# Binding along a strand edge of a universal stress protein

An exposed β-strand edge poses a chemical problem: its backbone needs precisely aligned hydrogen-bond partners, while the oily side chains around it need covering. Here the target is a universal stress protein from Ilumatobacteraceae, possibly a single domain of it, and the binder is a 66-residue miniprotein. All structures and outcomes below are computed predictions, and none comes from a binding experiment.

Target sequence: MSSDEPTPTTNPRTNPMLVVAVDLSPESMYALDLAAAMAAPQRAALRIIHVHHAPPTLSVSAAATVEFEKAETEIDGLVKKAVSDHLAEFDGEWSLVSRSGNIAHELLAEAEDVDAGLIVVGHRSHGTVRDFLLGSVASNIVHHSRRSVLVAIEPKTK

Starting binder: MTLDLDLNKDKVIIIEETPEKDKNGKPIIKADLIYKTEDGKEKRYRVKPTPMSLTPDNILRFELVQ

A model of the two together, with the target as the first chain:
Amino acid sequence: MSSDEPTPTTNPRTNPMLVVAVDLSPESMYALDLAAAMAAPQRAALRIIHVHHAPPTLSVSAAATVEFEKAETEIDGLVKKAVSDHLAEFDGEWSLVSRSGNIAHELLAEAEDVDAGLIVVGHRSHGTVRDFLLGSVASNIVHHSRRSVLVAIEPKTK
Amino acid sequence: MTLDLDLNKDKVIIIEETPEKDKNGKPIIKADLIYKTEDGKEKRYRVKPTPMSLTPDNILRFELVQ
Repeated sequence: MSSDEPTPTTNPRTNPMLVVAVDLSPESMYALDLAAAMAAPQRAALRIIHVHHAPPTLSVSAAATVEFEKAETEIDGLVKKAVSDHLAEFDGEWSLVSRSGNIAHELLAEAEDVDAGLIVVGHRSHGTVRDFLLGSVASNIVHHSRRSVLVAIEPKTK
Repeated sequence: MTLDLDLNKDKVIIIEETPEKDKNGKPIIKADLIYKTEDGKEKRYRVKPTPMSLTPDNILRFELVQ
């Protein structure tokens, strides 16, 4: 049956995946918008990740634990709304996941799980391009990633 | 003109928009693209901040500007 024979192709990837870290900050939402613009012409897929900090080990009551989990659920809702609003005109596939833990570690793990072609993160400006220094989270991502990382810096307005 | 980055080779890419205006006060939308090649050289280009395309072969293409 000729329709079942695989066609040779020079394109081993079906659709590149971009992983984008968001946390509701303006710099992270700028990074999301840039990632969507990069993905749109080829309809590359977006995997958006938000990382909750791990809960403190000081959970001393069931009531405190319930309130902590409730706050995380509310934050998840806010992140989903912000991402949905920013991607309202994006025609490609996207998904949002939440993880808990160290931000750099969880982002790199998600990028590995989906075999990301590019990791996109936001970063605040340090005032000049020549003196650019990465904060600790971005530096950890860059130094530990085996995948390409794009650091997007939104300029400050006056 | 275009700048093509092979994401299988070029590991760190930094894009920072530059707040410029032309002589008439109209905003100019440009960015500095900064990356390091595999041999450690740093390269810098002026580009439009939105890329033209990301290909299935992981080529990220930008439009160069002055």

Binder residues Lys11, Ile13 and Ile15 start out paired with the target strand running from Val149 to Ile153. Each trial mutates the incumbent, the best binder so far, and is compared with it. Residues belong to the binder unless marked as the target's.

## 1. What do Asn8Tyr and Pro56Gly do?

Prediction: The variant ranks lower, with no reliable bound structure. Loop residue Asn8 has no stable contact to lose, and Pro56 only grazes target Arg13 and Pro16. Glycine may loosen the binder's backbone, but the effects cannot be separated.

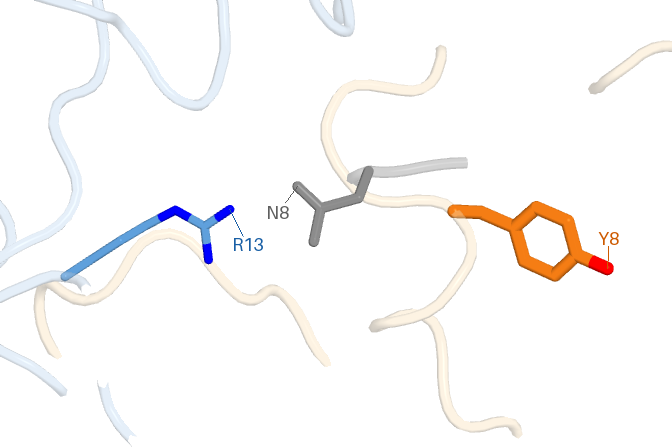
Asn8Tyr overlaid on the earlier pose near target Arg13, with the old side chain gray, the new one orange and target residues blue. In every panel, a dashed line is a polar contact in that particular model; the text follows the consensus of the predictions, so the two can differ.

## 2. How does Ile15Val affect the pairing strand?

Prediction: The ranking is about level, so the incumbent stays. Valine, also β-branched and suited to strands, keeps the contact with target Leu150 and the backbone hydrogen bonds to target Val151 and Ile153. It adds target Leu34, while Lys11 loses its hydrogen bond to target Arg146.

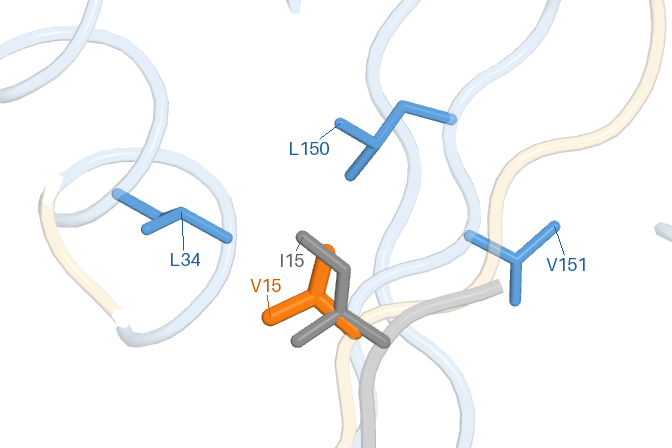
Ile15Val with target Leu34, Leu150 and Val151.

## 3. What comes of Ile34Val, Pro51Leu and Leu60Met?

Prediction: This trio ranks worse, and its placement is uncertain. In the incumbent, Pro51 and Leu60 both rest against target Met38, while Ile34 has no lasting contact. The replacements are all nonpolar, so shape or loop stiffness may be at issue.

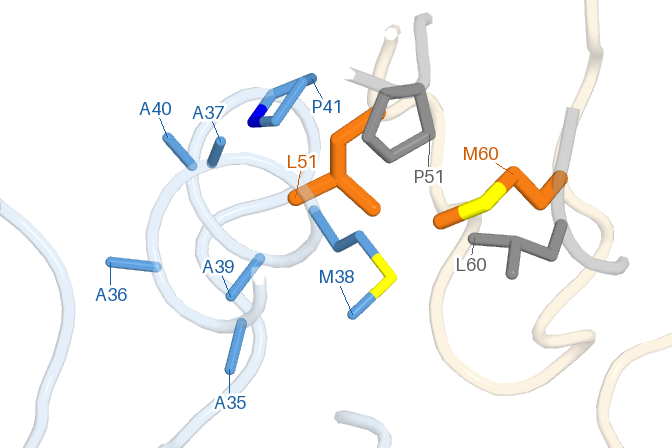
Pro51Leu and Leu60Met overlaid on the earlier pose beside target Ala35 through Pro41.

## 4. What does Asn58Thr change?

Prediction: The rank hardly moves, and the incumbent remains. Asn58 only brushes target Arg13, Pro16 and Gly117, so threonine gives up little by making no consistent contact.

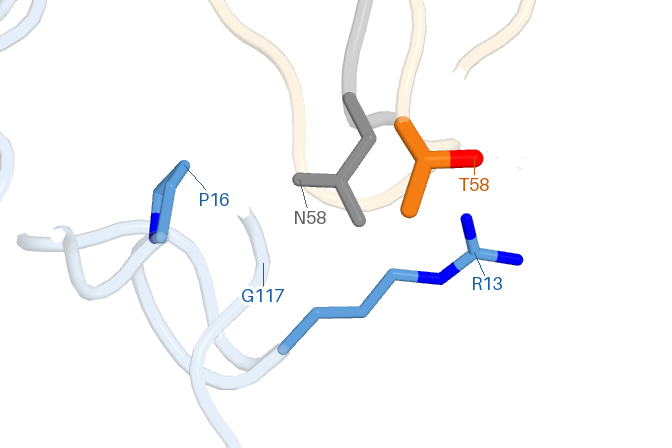
Asn58Thr with target Arg13, Pro16 and Gly117.

## 5. How do Ile15Val and Asp32Leu combine?

Prediction: Together they rank lower and yield no dependable pose. Ile15Val alone is neutral, which points to Asp32Leu or the combination. Asp32 lies in another strand without a stable target contact, so the interface offers no explanation.

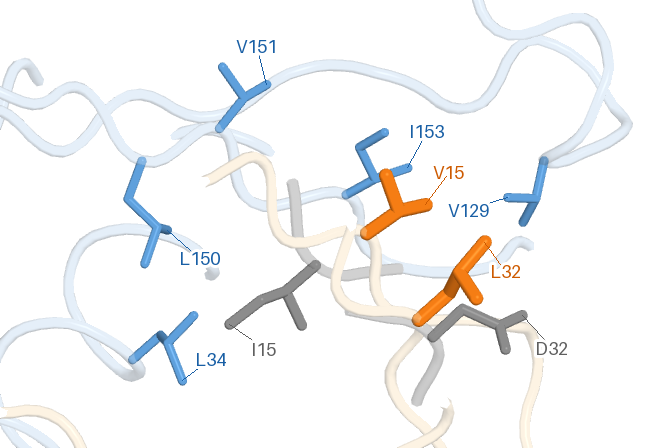
Ile15Val and Asp32Leu overlaid on the earlier pose near target Leu34, Val129, Leu150, Val151 and Ile153.

## 6. What follows from Glu17Pro and Pro51Ser?

Prediction: A weaker binder is expected, with no trustworthy docking. The mutations remove both the glutamate that hydrogen-bonds to target Tyr30 and the proline ring against target Met38. Either could matter.

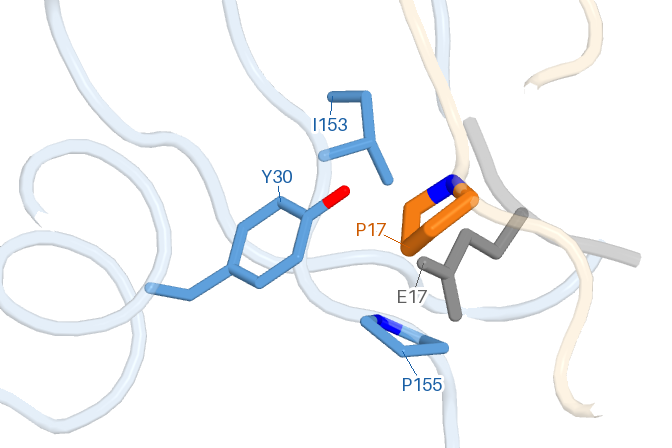
Glu17Pro with target Tyr30, Ile153 and Pro155.

## 7. What does Asp10Pro do just before the pairing strand?

Prediction: It ranks far higher and becomes the incumbent. Asp10 makes a backbone hydrogen bond to target Ser148, whereas proline nestles against target Arg146 and Arg147. Lys11 now bonds to that serine instead of target Arg146. Pro56 gains target Gln42, and Glu16 leaves target Val129. Proline's ring restricts the backbone, plausibly holding the loop in a shape suited to pairing.

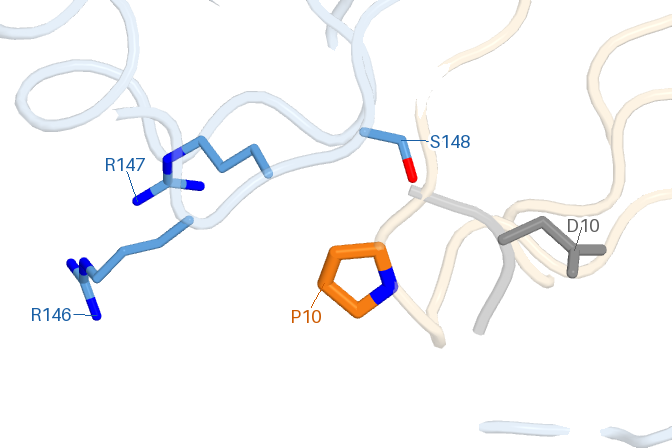
Asp10Pro with target Arg146, Arg147 and Ser148, the old binder overlaid on the new pose.

## 8. How do Glu17Pro and Met52Ile fare?

Prediction: The pair ranks better and is carried forward. Pro17, at the pairing strand's far end, gives up target Tyr30, keeps target Pro155 and adds target Ile153. Ile15 loses target Ala152, and residue 52 skims target Pro41 as before. Neither mutation earns sole credit, but the tyrosine hydrogen bond looks dispensable, casting suspicion on Pro51Ser in trial 6.

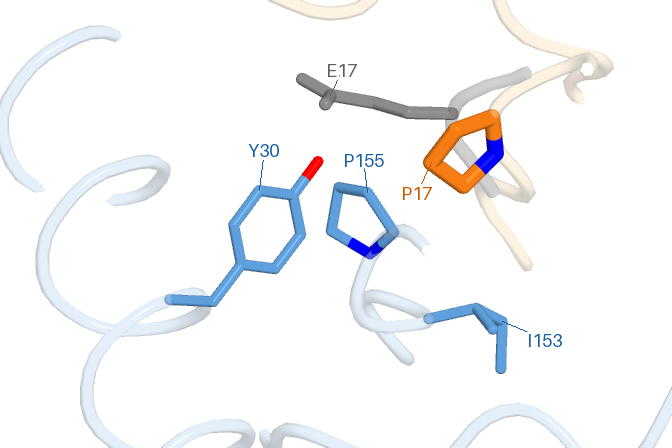
Glu17Pro beside target Tyr30, Ile153 and Pro155.

## 9. What happens with Pro10Leu, Glu42Met and Leu54Glu?

Prediction: The design ranks far worse, without a credible pose. Removing Glu42 should ease repulsion from target Asp131. However, Pro10's ring is gone, and a charge replaces the leucine covering target Pro16 and Leu18, where shedding water would probably be costly.

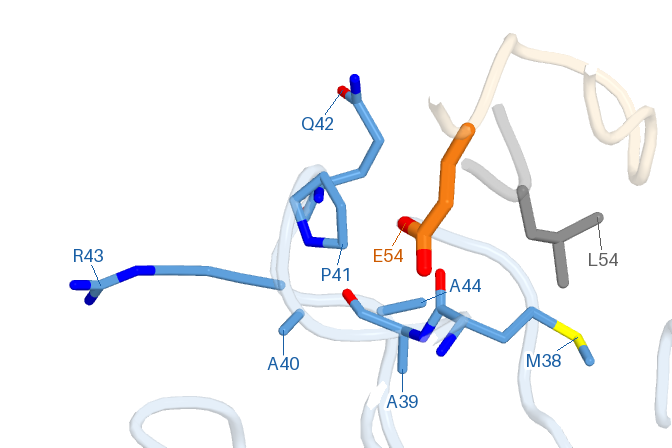
Leu54Glu overlaid on the earlier pose beside target Met38 through Ala44.

## 10. Where do Glu16Phe, Lys36Glu and Thr55Arg lead?

Prediction: They rank much lower, and the binder shifts. Phe16 meets target Ile153 just as glutamate does. Residue 36 loses its slight touch on target Phe132, and Arg55 only grazes target Pro16. Ile15 gains target Leu34 and Leu54 gains target Gln42, but Leu7 detaches from target Leu118 and Ser148, which may outweigh both gains.

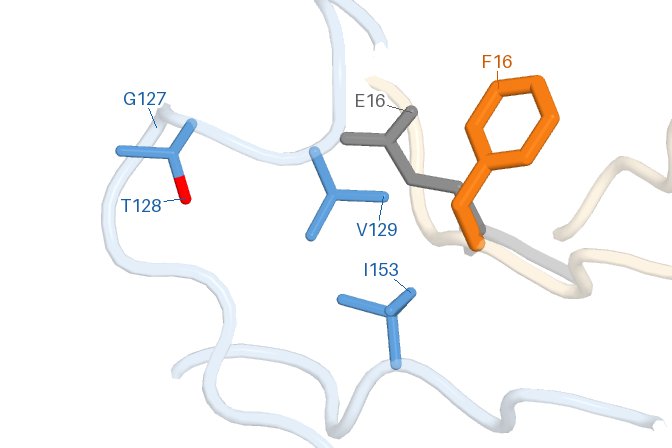
Glu16Phe with target Gly127, Thr128, Val129 and Ile153.

## 11. What is the effect of Asn58Ser?

Prediction: It ranks much the same and is not kept. In this incumbent, Asn58 hydrogen-bonds to the backbone of target Gly117. The shorter serine merely brushes target Pro16, while Ile14 picks up target Phe132. That bond appears inessential.

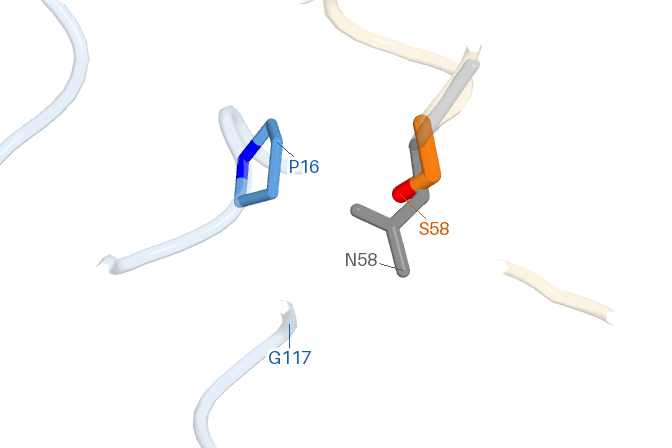
Asn58Ser with target Pro16 and Gly117.

## 12. What do Ile15Val and Ser53Thr do together?

Prediction: A much weaker binder is expected. Val15 keeps the strand pairing and adds target Leu34, while Thr53 lies against target Pro41 as serine does. Ile52 replaces Pro51 against target Met38. These modest changes do not explain so large a drop.

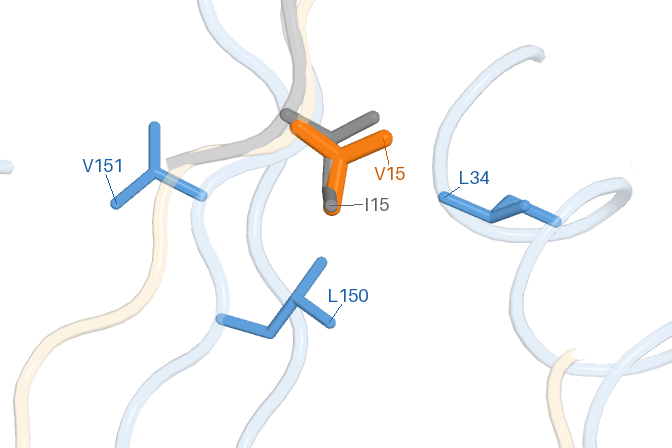
Ile15Val beside target Leu34, Leu150 and Val151.

## 13. How does Leu7Phe affect the early loop?

Prediction: This single mutation ranks far lower, leaving no convincing pose. Leu7 fits against target Leu118 and Ser148, and its backbone hydrogen-bonds to the serine. Phenylalanine is also hydrophobic, but its broad, rigid ring probably does not fit.

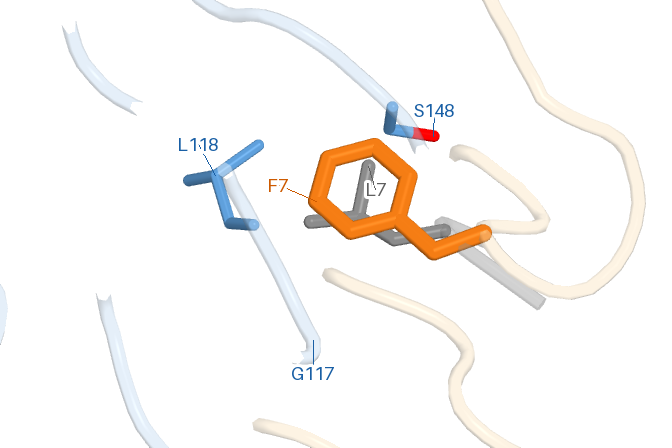
Leu7Phe with target Gly117, Leu118 and Ser148.

## 14. What results from Val12Thr, Ser53Thr and Thr55Met?

Prediction: The trio ranks higher and takes over as incumbent. Thr12, similar in shape to valine, stays against target Val142, and Thr53 stays against target Pro41. Met55 only skims target Gln42. Ile52 takes over target Met38 from Pro51, but that also happens in trial 12, so the contacts leave the gain unexplained.

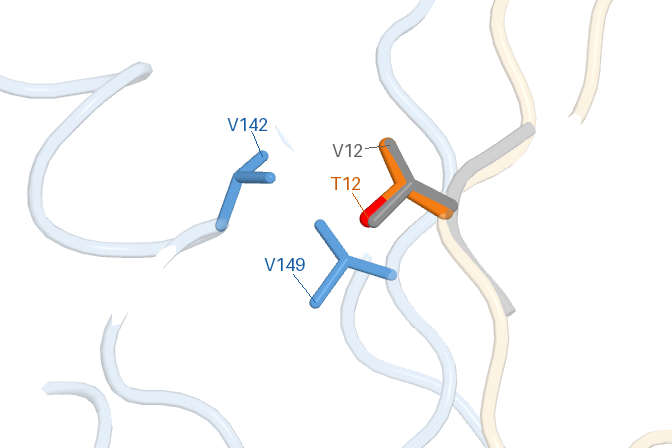
Val12Thr with target Val142 and Val149.

## 15. What does Leu54Ala change?

Prediction: The variant ranks far worse. Leu54 now covers target Leu18 and shares a backbone hydrogen bond with target Met38. Alanine does neither and just grazes target Gln42. Leu7 and Asn58 also lose hydrogen bonds, and Pro51 displaces Ile52 at target Met38. Leucine's bulk seems to seat this whole side of the binder.

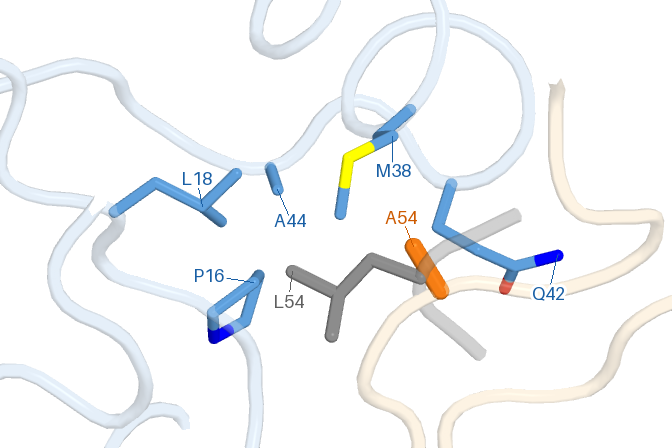
Leu54Ala with target Pro16, Leu18, Met38, Gln42 and Ala44.

## 16. How do Leu7Lys, Ile15Arg and Leu54Gln perform?

Prediction: Binding is expected to be far weaker, and no reliable pose emerges. Charged or polar groups replace the side chains covering target Leu118, Leu150 and Leu18, respectively. Each is a likely mismatch for a leucine surface, though their shares are unknown.

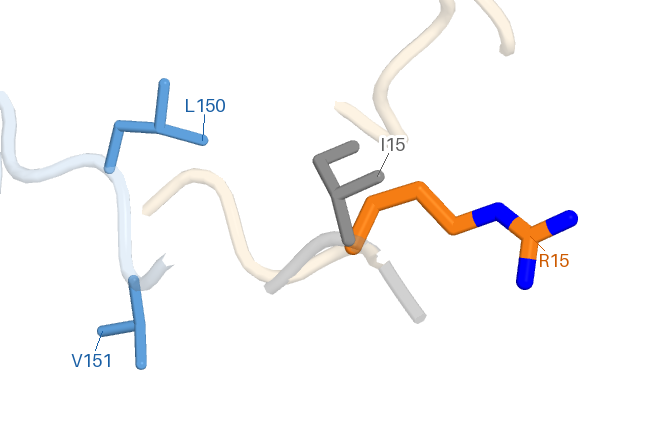
Ile15Arg with target Leu150 and Val151.

## 17. What comes of Lys9Arg, Ile15Val and Leu54Ala?

Prediction: The combination ranks much lower, in a shifted pose. Residue 9 still brushes target Ser148 and Val15 maintains the pairing, but Ala54 abandons target Leu18. Ile52 loses target Met38, and Asn58 its bond to target Gly117. Given trial 15, Leu54Ala could account for the drop.

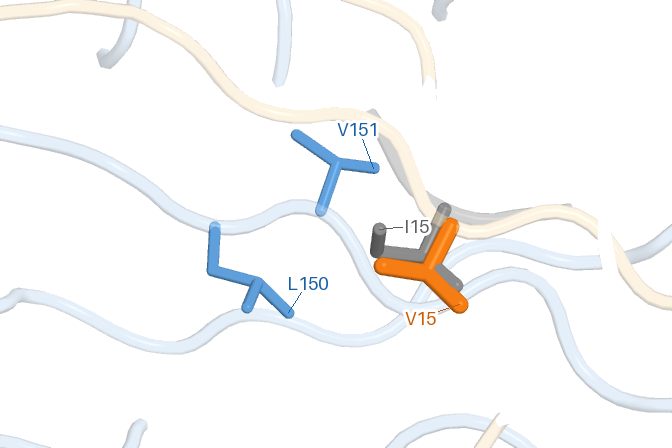
Ile15Val near target Leu150 and Val151.

## 18. What does Ile15Val alone do in this incumbent?

Prediction: The two rank about equally, and isoleucine stays. Valine preserves the backbone pairing and the contact with target Leu150, though Leu60 loses target Met38.

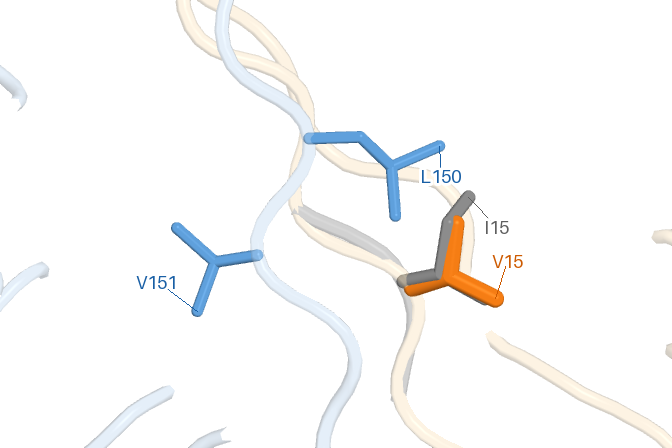
Ile15Val with target Leu150 and Val151.

## What does this target want?

The best design overall comes from trial 14 and carries Asp10Pro, Val12Thr, Glu17Pro, Met52Ile, Ser53Thr and Thr55Met. It ranks far above the start, with a confidently predicted interface.

Final binder: MTLDLDLNKPKTIIIEPTPEKDKNGKPIIKADLIYKTEDGKEKRYRVKPTPITLMPDNILRFELVQ

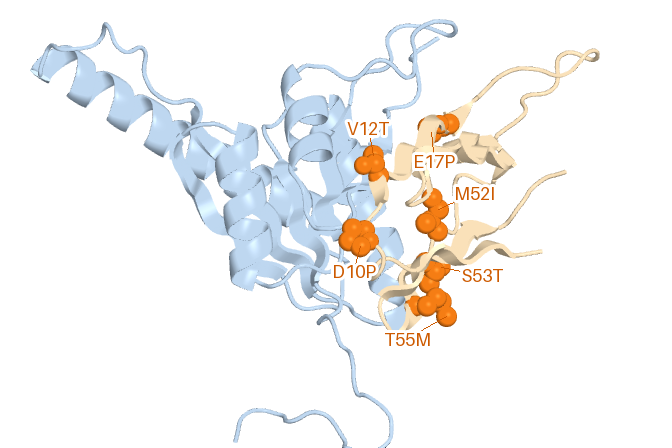
The final complex, with the target pale blue, the binder pale orange and side chains that differ from the start as orange spheres.

The predictions favor a strand whose residues 11, 13 and 15 pair with target Val149, Val151 and Ile153, with branched nonpolar side chains at 13 and 15 over target Leu150. Valine can replace Ile15 alone, though every combination containing it ranks lower. Proline at 10, against target Arg146 and Arg147, is the only mutation shown to help by itself.

Beside the strand, the predictions favor Leu7 against target Leu118 and Leu54 against target Leu18, with nonpolar cover for target Met38. Position 58 accepts various small polar residues, while Thr12, Pro17, Ile52, Thr53 and Met55 are supported only in combination. The changes to avoid are an aromatic ring at 7, a truncated side chain at 54 and, on the evidence of combined mutations, charged or polar groups over the target's leucines.